The target is a chloroplast pentatricopeptide repeat-containing protein, possibly just one domain of it. The site is a mostly helical surface near its N-terminus, where nonpolar side chains lie among polar and charged ones.

Target sequence: MEKQEGGGDFRTEASELFNSTEADVKKSMCNCLIDLCVSLDVPDRARDLLDLGLTLEIYPDIQSRSQAKWSLHLKRLSVGAALTALSVWISDLSKALELGEELPPLLGINTGGGKHRFSDKVLPTVFESYLKELKAPFHKDANKAGWFLATSEAATSRLQSRGSTVALPQ

Starting minibinder, 72 residues: MSDSDDDDSDEEEFIRIFQDMFKDFKSPNAIKILYRLFKLIMGPPNLSPEEAQERFIIFVAQIKKNKEQQQQ

In silico complex, binder last:
Amino acid sequence: MEKQEGGGDFRTEASELFNSTEADVKKSMCNCLIDLCVSLDVPDRARDLLDLGLTLEIYPDIQSRSQAKWSLHLKRLSVGAALTALSVWISDLSKALELGEELPPLLGINTGGGKHRFSDKVLPTVFESYLKELKAPFHKDANKAGWFLATSEAATSRLQSRGSTVALPQ
Amino acid sequence: MSDSDDDDSDEEEFIRIFQDMFKDFKSPNAIKILYRLFKLIMGPPNLSPEEAQERFIIFVAQIKKNKEQQQQ
Repeated sequence: MEKQEGGGDFRTEASELFNSTEADVKKSMCNCLIDLCVSLDVPDRARDLLDLGLTLEIYPDIQSRSQAKWSLHLKRLSVGAALTALSVWISDLSKALELGEELPPLLGINTGGGKHRFSDKVLPTVFESYLKELKAPFHKDANKAGWFLATSEAATSRLQSRGSTVALPQ
Repeated sequence: MSDSDDDDSDEEEFIRIFQDMFKDFKSPNAIKILYRLFKLIMGPPNLSPEEAQERFIIFVAQIKKNKEQQQQ
């Protein structure tokens, strides 16, 4: 289902602005602007900026897929950008199931649990609480700091039993 | 009173404030681009001056917060 083309001036203008500055500051800008969108409660704009950041290669590929495991890599994203990316990824997983795709045996979320900095615990702590609140079947990996893992069986059961969207606090 | 002068004045004020807060910033043009992206995100132009200022204050606080996280 294609979106309105006439309403897409935001993406065109934002793309031009990002392309008019140096590459080494684009990620900081994009992170800050996504977090602003989250603070202003405009998540559609946050999703648009995340998608634009991926399309313009401001962000590296934040997903990796093998036959054994699909992973979302949130290291070095700001909190708001990381939460936005998770929401999109969960939606993508739900759509894949609706289209008859099978998930790999393992799903992973890498929040970056570095050993070198005080702030390295921000994403793991935020995500531990967030995933628990959603009752998502992701659990901390004992062997890799900052990783949360789920089996595809548990994820498929959760996504098919009750709304696949992120915000269903009942 | 010139409407284009008012818009340039706001941009120049933002650049000055941001440069003063973050003297180590490597890309002076990046501050200008960041402000223009902020205005684009704000959406429709019909915010009252008070609403616009409130969102600007939130924006500056968010930049400072994100900068502090990166320095850690």

The binder meets the site mainly through helix 2, helix 3 and the loop before helix 2. Every structure and binding outcome here is a computational prediction, not a measurement.

The first variant is N66H, in helix 3, where the binder's asparagine rests against target Cys32. It ranks about level with the start and is not kept. Histidine adds contact with target Asn31 and a hydrogen bond to Asp35, but binder Phe59 loses target Leu33, which may offset the gain.

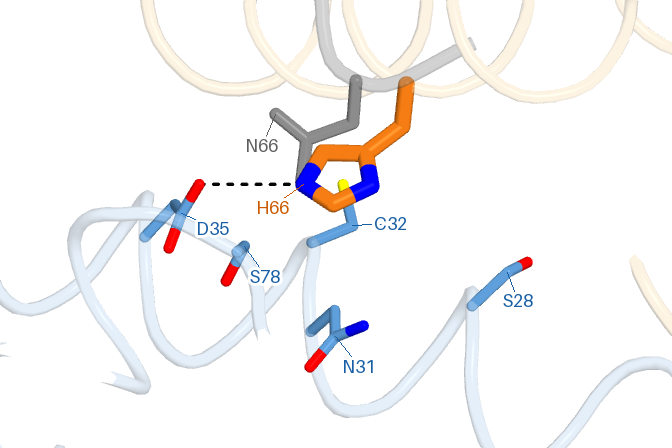
N66H near target Asn31, Cys32 and Asp35, with the old side chain gray, the new one orange and target residues blue. Here and below, any dashes link polar atoms that lie close in one sampled model; the text goes by what most predictions agree on, which may be fewer bonds.

L37A shortens a helix 2 leucine that sits against target Ala14, Leu17, Phe18 and Leu33. This is predicted to be harmful, and the model no longer places the binder with confidence. A methyl group probably cannot fill that nonpolar patch.

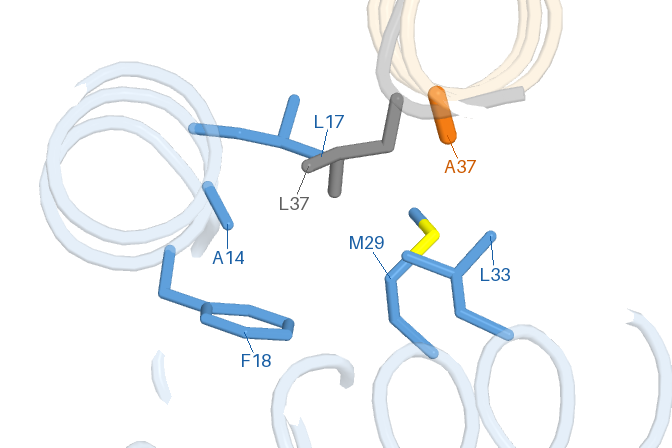
L37A with target Ala14, Leu17, Phe18 and Leu33.

L37Y puts a larger side chain on the same patch. This variant also ranks lower, with an uncertain placement. Tyrosine may be too bulky or too polar, so both results suggest a need for a medium-sized aliphatic residue. Leucine stays.

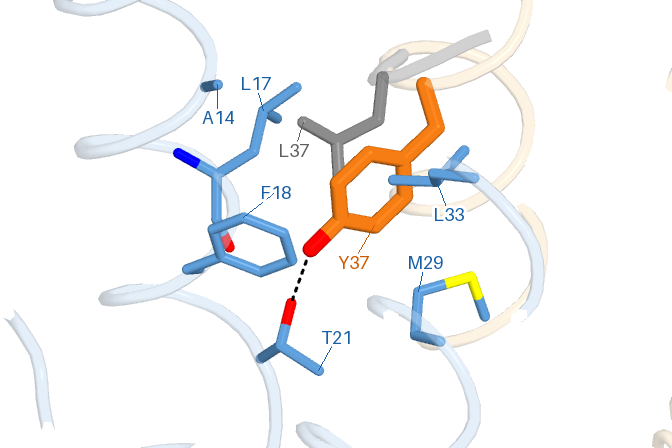
L37Y among target Ala14, Leu17, Phe18 and Leu33.

S27P changes a binder loop serine that only grazes target Glu22. By the model, this variant is less likely to bind, and no reliable pose emerges. So faint a contact doesn't explain that, though proline may restrict the loop's backbone.

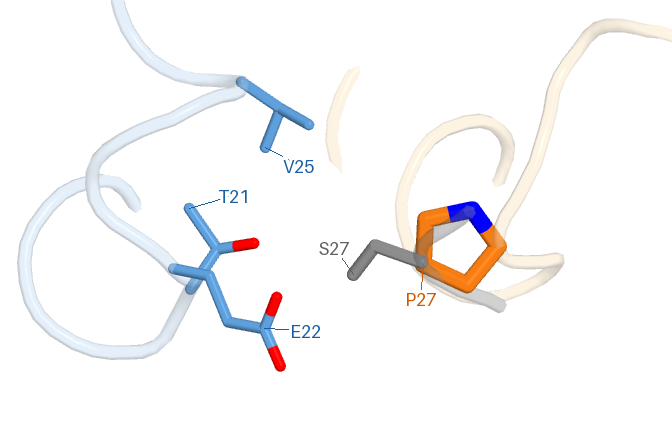
S27P, overlaid on the earlier pose, near target Thr21, Glu22 and Val25.

N66R returns to the asparagine beside target Cys32. Predicted affinity is essentially unchanged, so asparagine stays. Arginine touches target Asn31 and Cys32 and forms a salt bridge with Asp35, while binder Gln62 loses its packing on that aspartate. As with histidine, reaching Asp35 seems to bring no net benefit.

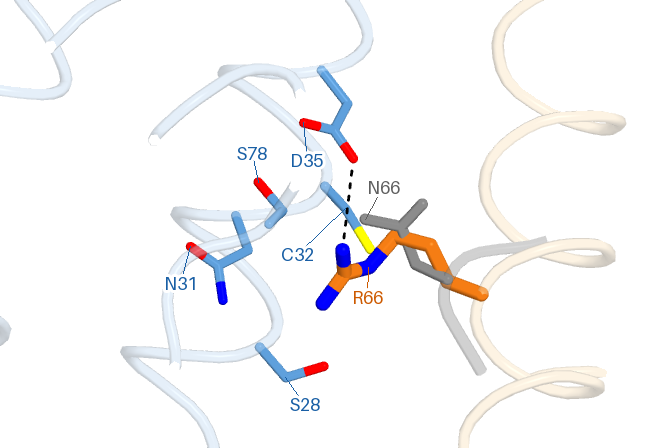
N66R with target Asn31, Cys32 and Asp35.

Q72E alters the binder's last residue, which brushes target Phe118 and Ser119. It is predicted to be harmless, but no improvement, and is set aside. The glutamate makes no lasting contact, suggesting that this tip contributes little.

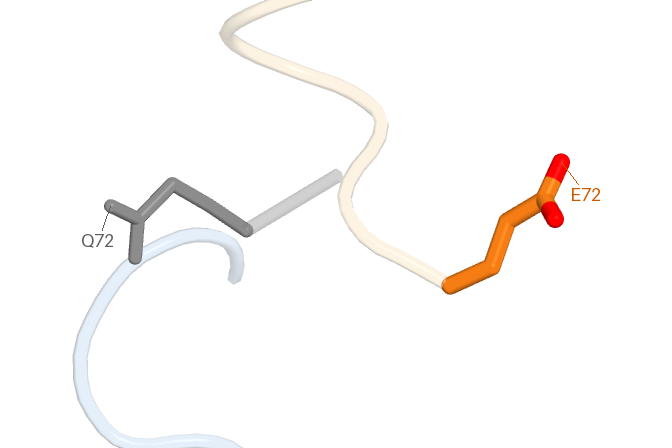
Q72E, with the old binder overlaid on the new pose and no target residue close enough to draw.

I41F replaces a helix 2 isoleucine nestled among target Phe10, Leu33, Cys37, Arg45 and Leu49. The substitution is predicted to weaken binding, and the binder's position becomes uncertain. That pocket probably lacks room for a rigid ring.

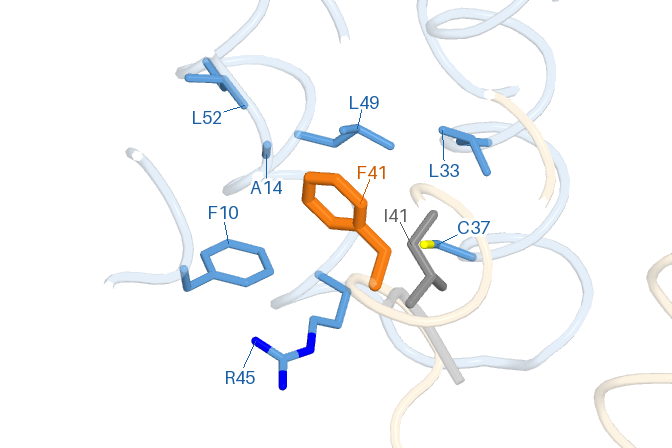
I41F among target Phe10, Leu33, Cys37, Arg45 and Leu49.

I63L swaps isomers in helix 3, where the isoleucine touches target Cys32. It ranks higher and becomes the best design so far. Leucine touches the same cysteine, while binder Gln62 gains target Leu36 and binder Phe59 loses target Leu33. These contacts don't clearly explain the gain; leucine's shape or greater helix propensity may help.

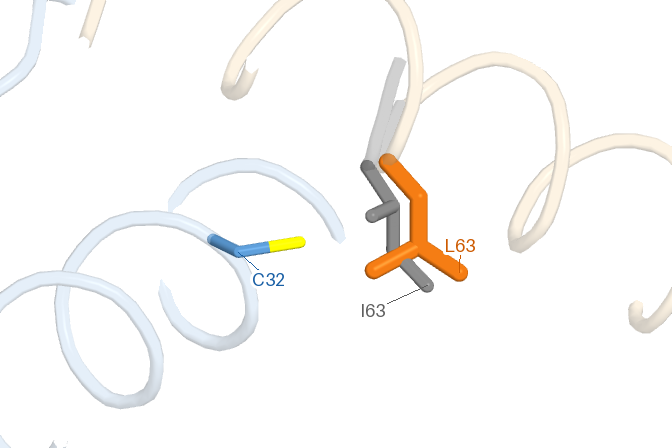
I63L beside target Cys32.

On that new background, R55K changes a helix 3 arginine lying against target Leu40. Predicted affinity falls, so arginine stays. Lysine keeps that contact, but binder Gln62 loses target Asp35, Leu36 and its hydrogen bond to Ser39. Arginine may help seat this helix in a way that charge alone cannot.

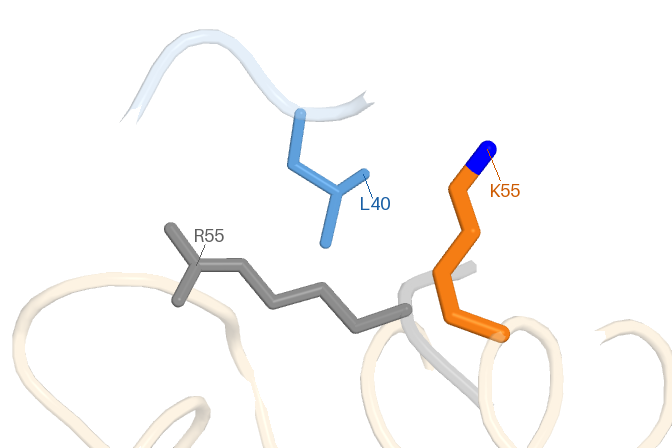
R55K beside target Leu40.

L40R puts a charge in helix 2, where the binder's leucine contacts target Phe10, Glu13 and Ala14. This is predicted to be helpful and joins I63L in the best design so far. Arginine retains Phe10, forms a salt bridge with Glu13 and makes a backbone hydrogen bond to target Arg45, although their positive charges lie close together. The pose shifts, bringing binder Phe25 onto target Met29 and binder Lys26 onto target Glu22. A polar residue may suit this charged edge, or the new seating may be what matters.

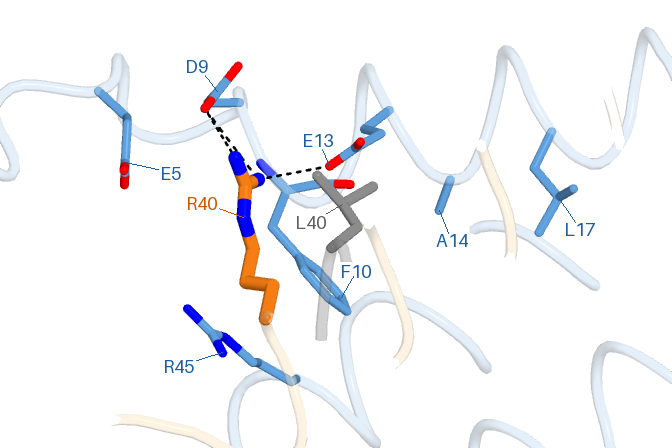
L40R with target Phe10, Glu13, Ala14 and Arg45.

K26F replaces that loop lysine next to target Glu22. The variant ranks lower and is dropped. Phenylalanine lies on target Thr21, Val25 and Met29 instead, while binder Phe25 loses Met29 and binder Asn66 loses a hydrogen bond it now makes to target Ser28. The new ring probably competes with its neighbor for the same surface.

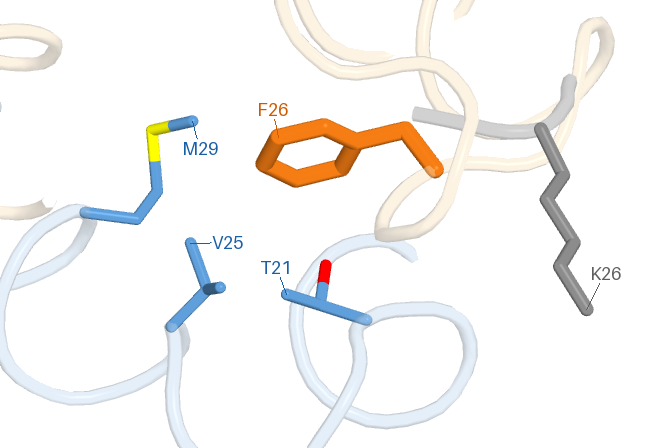
K26F, with the old binder overlaid on the new pose, near target Thr21, Val25 and Met29.

L63E introduces an acid where the binder's leucine now covers target Ser28, Met29 and Cys32. Predicted affinity falls sharply. Glutamate finds no stable contact and the pose shifts, likely because burying a charge on this largely nonpolar surface is costly. Leucine stays.

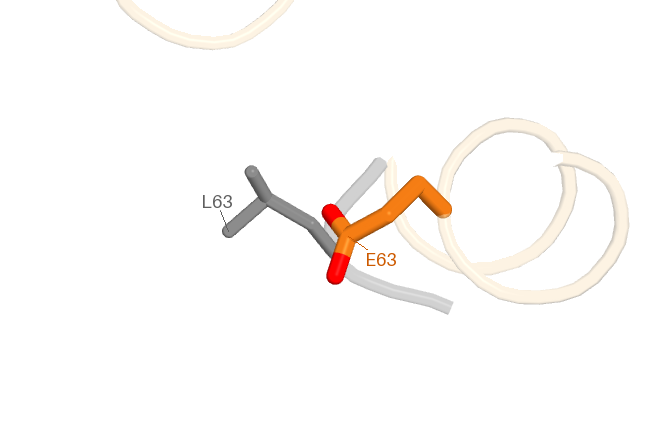
L63E, with the old binder overlaid on the new pose and no target residue near enough to show.

R36H changes a helix 2 arginine that now forms a salt bridge with target Glu13. It ranks about the same and is not adopted. Histidine lies against Glu13 and hydrogen-bonds to it, so a polar partner may be enough without a full charge.

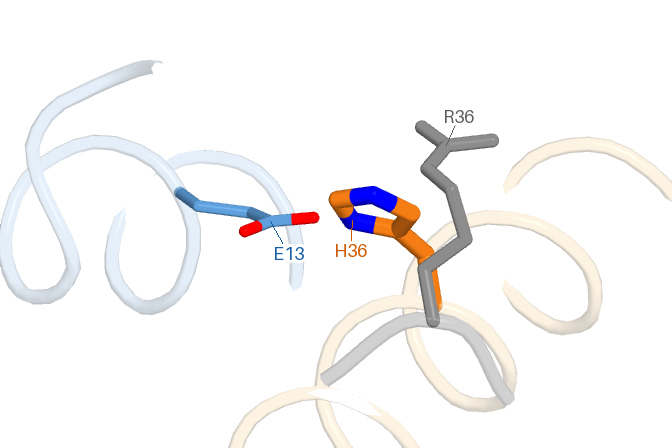
R36H beside target Glu13.

N66V replaces the asparagine that, in the current pose, hydrogen-bonds to target Ser28 and touches Cys32. By the model, this variant is much less likely to bind. Valine touches both residues but cannot make the hydrogen bond, and the binder's loop loses contacts with target Glu22 and Met29. The missing bond and valine's poorer fit in a helix may both contribute.

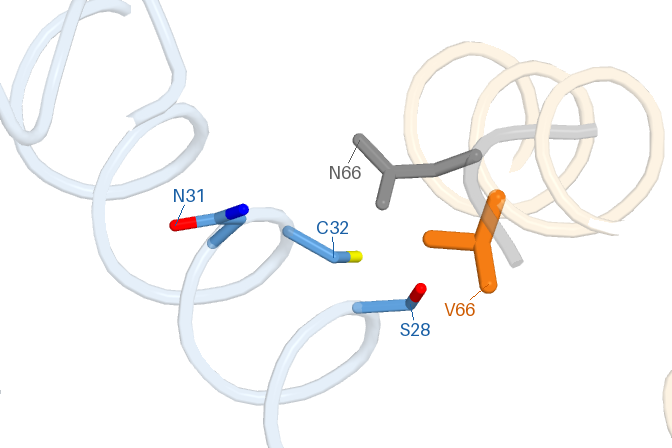
N66V with target Ser28, Asn31 and Cys32.

R40Q removes the charge from the binder arginine that contacts target Phe10, Glu13 and Arg45. It is predicted to strengthen binding and becomes the best design so far. Glutamine keeps only Phe10, so the salt bridge was evidently dispensable, and relief of repulsion from Arg45 may explain the gain. Elsewhere, binder Lys26 gains a backbone hydrogen bond to target Glu22, binder Leu37 regains target Leu17, and binder Arg55 regains target Leu40.

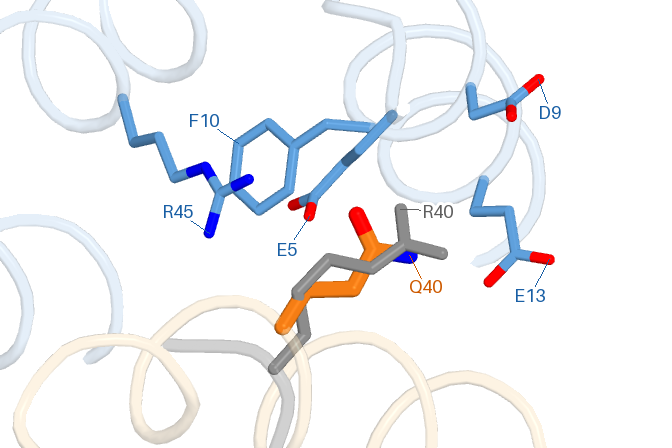
R40Q with target Phe10, Glu13 and Arg45.

F25V shrinks the loop phenylalanine that spans target Thr21, Val25 and Met29. It is predicted to be very harmful and is discarded. The new valine reaches only target Val25, binder Lys26 lets go of target Glu22, and binder Phe59 loses target Met29. The ring probably anchors the whole loop.

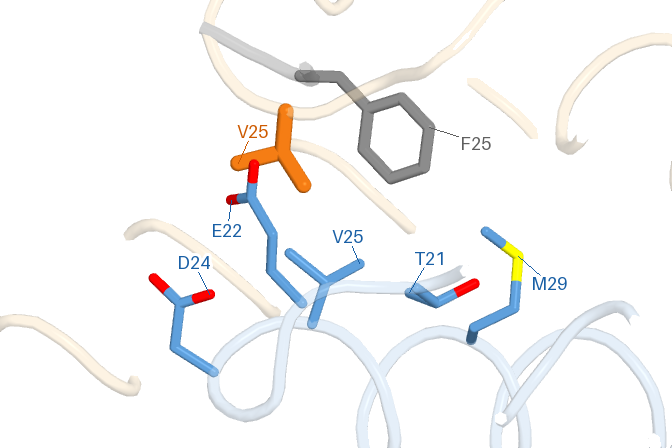
F25V with target Thr21, Val25 and Met29.

R36M puts a nonpolar side chain in place of the arginine paired with target Glu13. The variant ranks far lower, so arginine stays. The binder adopts a different pose, with methionine against target Asp9, Phe10 and Glu13. Given that histidine was tolerated, the likely problem is losing a polar partner for Glu13.

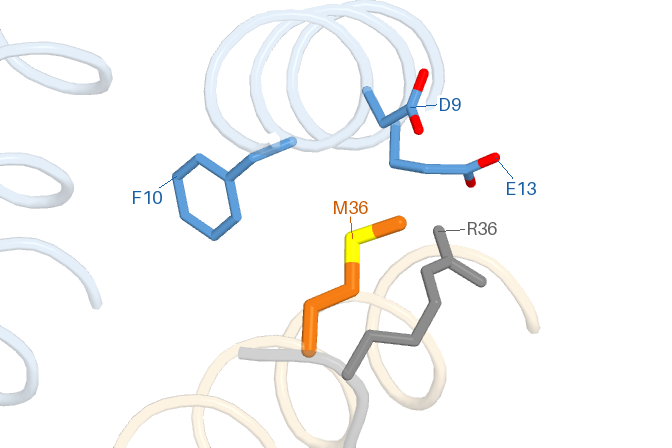
R36M, with the old binder overlaid on the new pose, near target Asp9, Phe10 and Glu13.

N66W enlarges the helix 3 asparagine that meets target Ser28 and Cys32. This is predicted to weaken binding greatly and is not kept. Tryptophan preserves a hydrogen bond to Ser28 and also reaches target Val25 and Met29. However, the pose shifts, and binder Lys26 loses its backbone bond to target Glu22 while binder Leu34 loses Met29. The hydrogen bond alone seems insufficient when a bulky ring disturbs the surrounding fit.

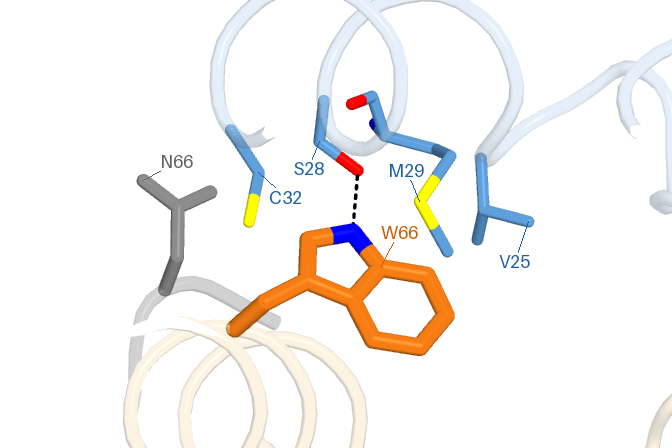
N66W, with the old binder overlaid on the new pose, near target Val25, Ser28, Met29 and Cys32.

The best design overall carries I63L and L40Q, the latter reached by way of arginine. It ranks far higher than the start, and its interface is predicted with confidence.

Final sequence: MSDSDDDDSDEEEFIRIFQDMFKDFKSPNAIKILYRLFKQIMGPPNLSPEEAQERFIIFVAQLKKNKEQQQQ

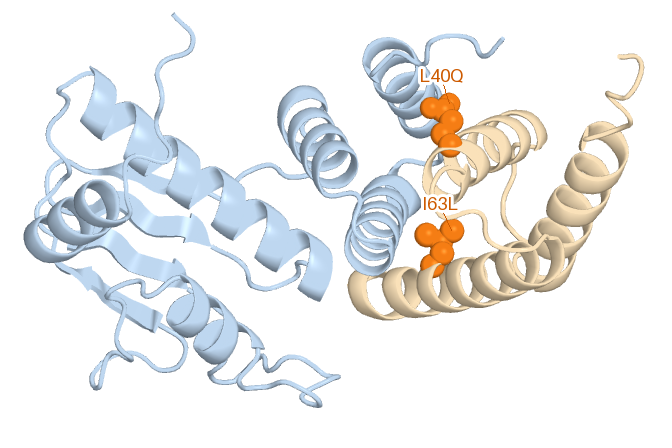
The final complex, with the target pale blue, the binder pale orange and side chains that differ from the start as orange spheres.

For this target, the predictions favor a closely fitted nonpolar core. Binder Leu37 and Ile41 cover the area around target Phe10, Ala14, Leu17 and Cys37, and both are best left medium-sized and aliphatic. Binder Phe25 supplies a large ring over target Thr21, Val25 and Met29, while leucine at binder position 63 suits target Met29 and Cys32.

Around that core, they favor polar residues: arginine or histidine at binder position 36 for target Glu13, neutral glutamine at 40 beside target Phe10, and asparagine at 66 for target Ser28. Histidine and arginine are also tolerated at 66, but were tried only before the pose shifted. Binder Lys26 and Arg55 are worth retaining.

By the model, the things to avoid in the binder are rings at 26, 37 or 41, small residues at 25 or 37, proline at 27, an acid at 63, methionine at 36, and valine or tryptophan at 66. Extra contacts or a new salt bridge are no guarantee of better predicted binding, so check what each substitution does to the rest of the interface.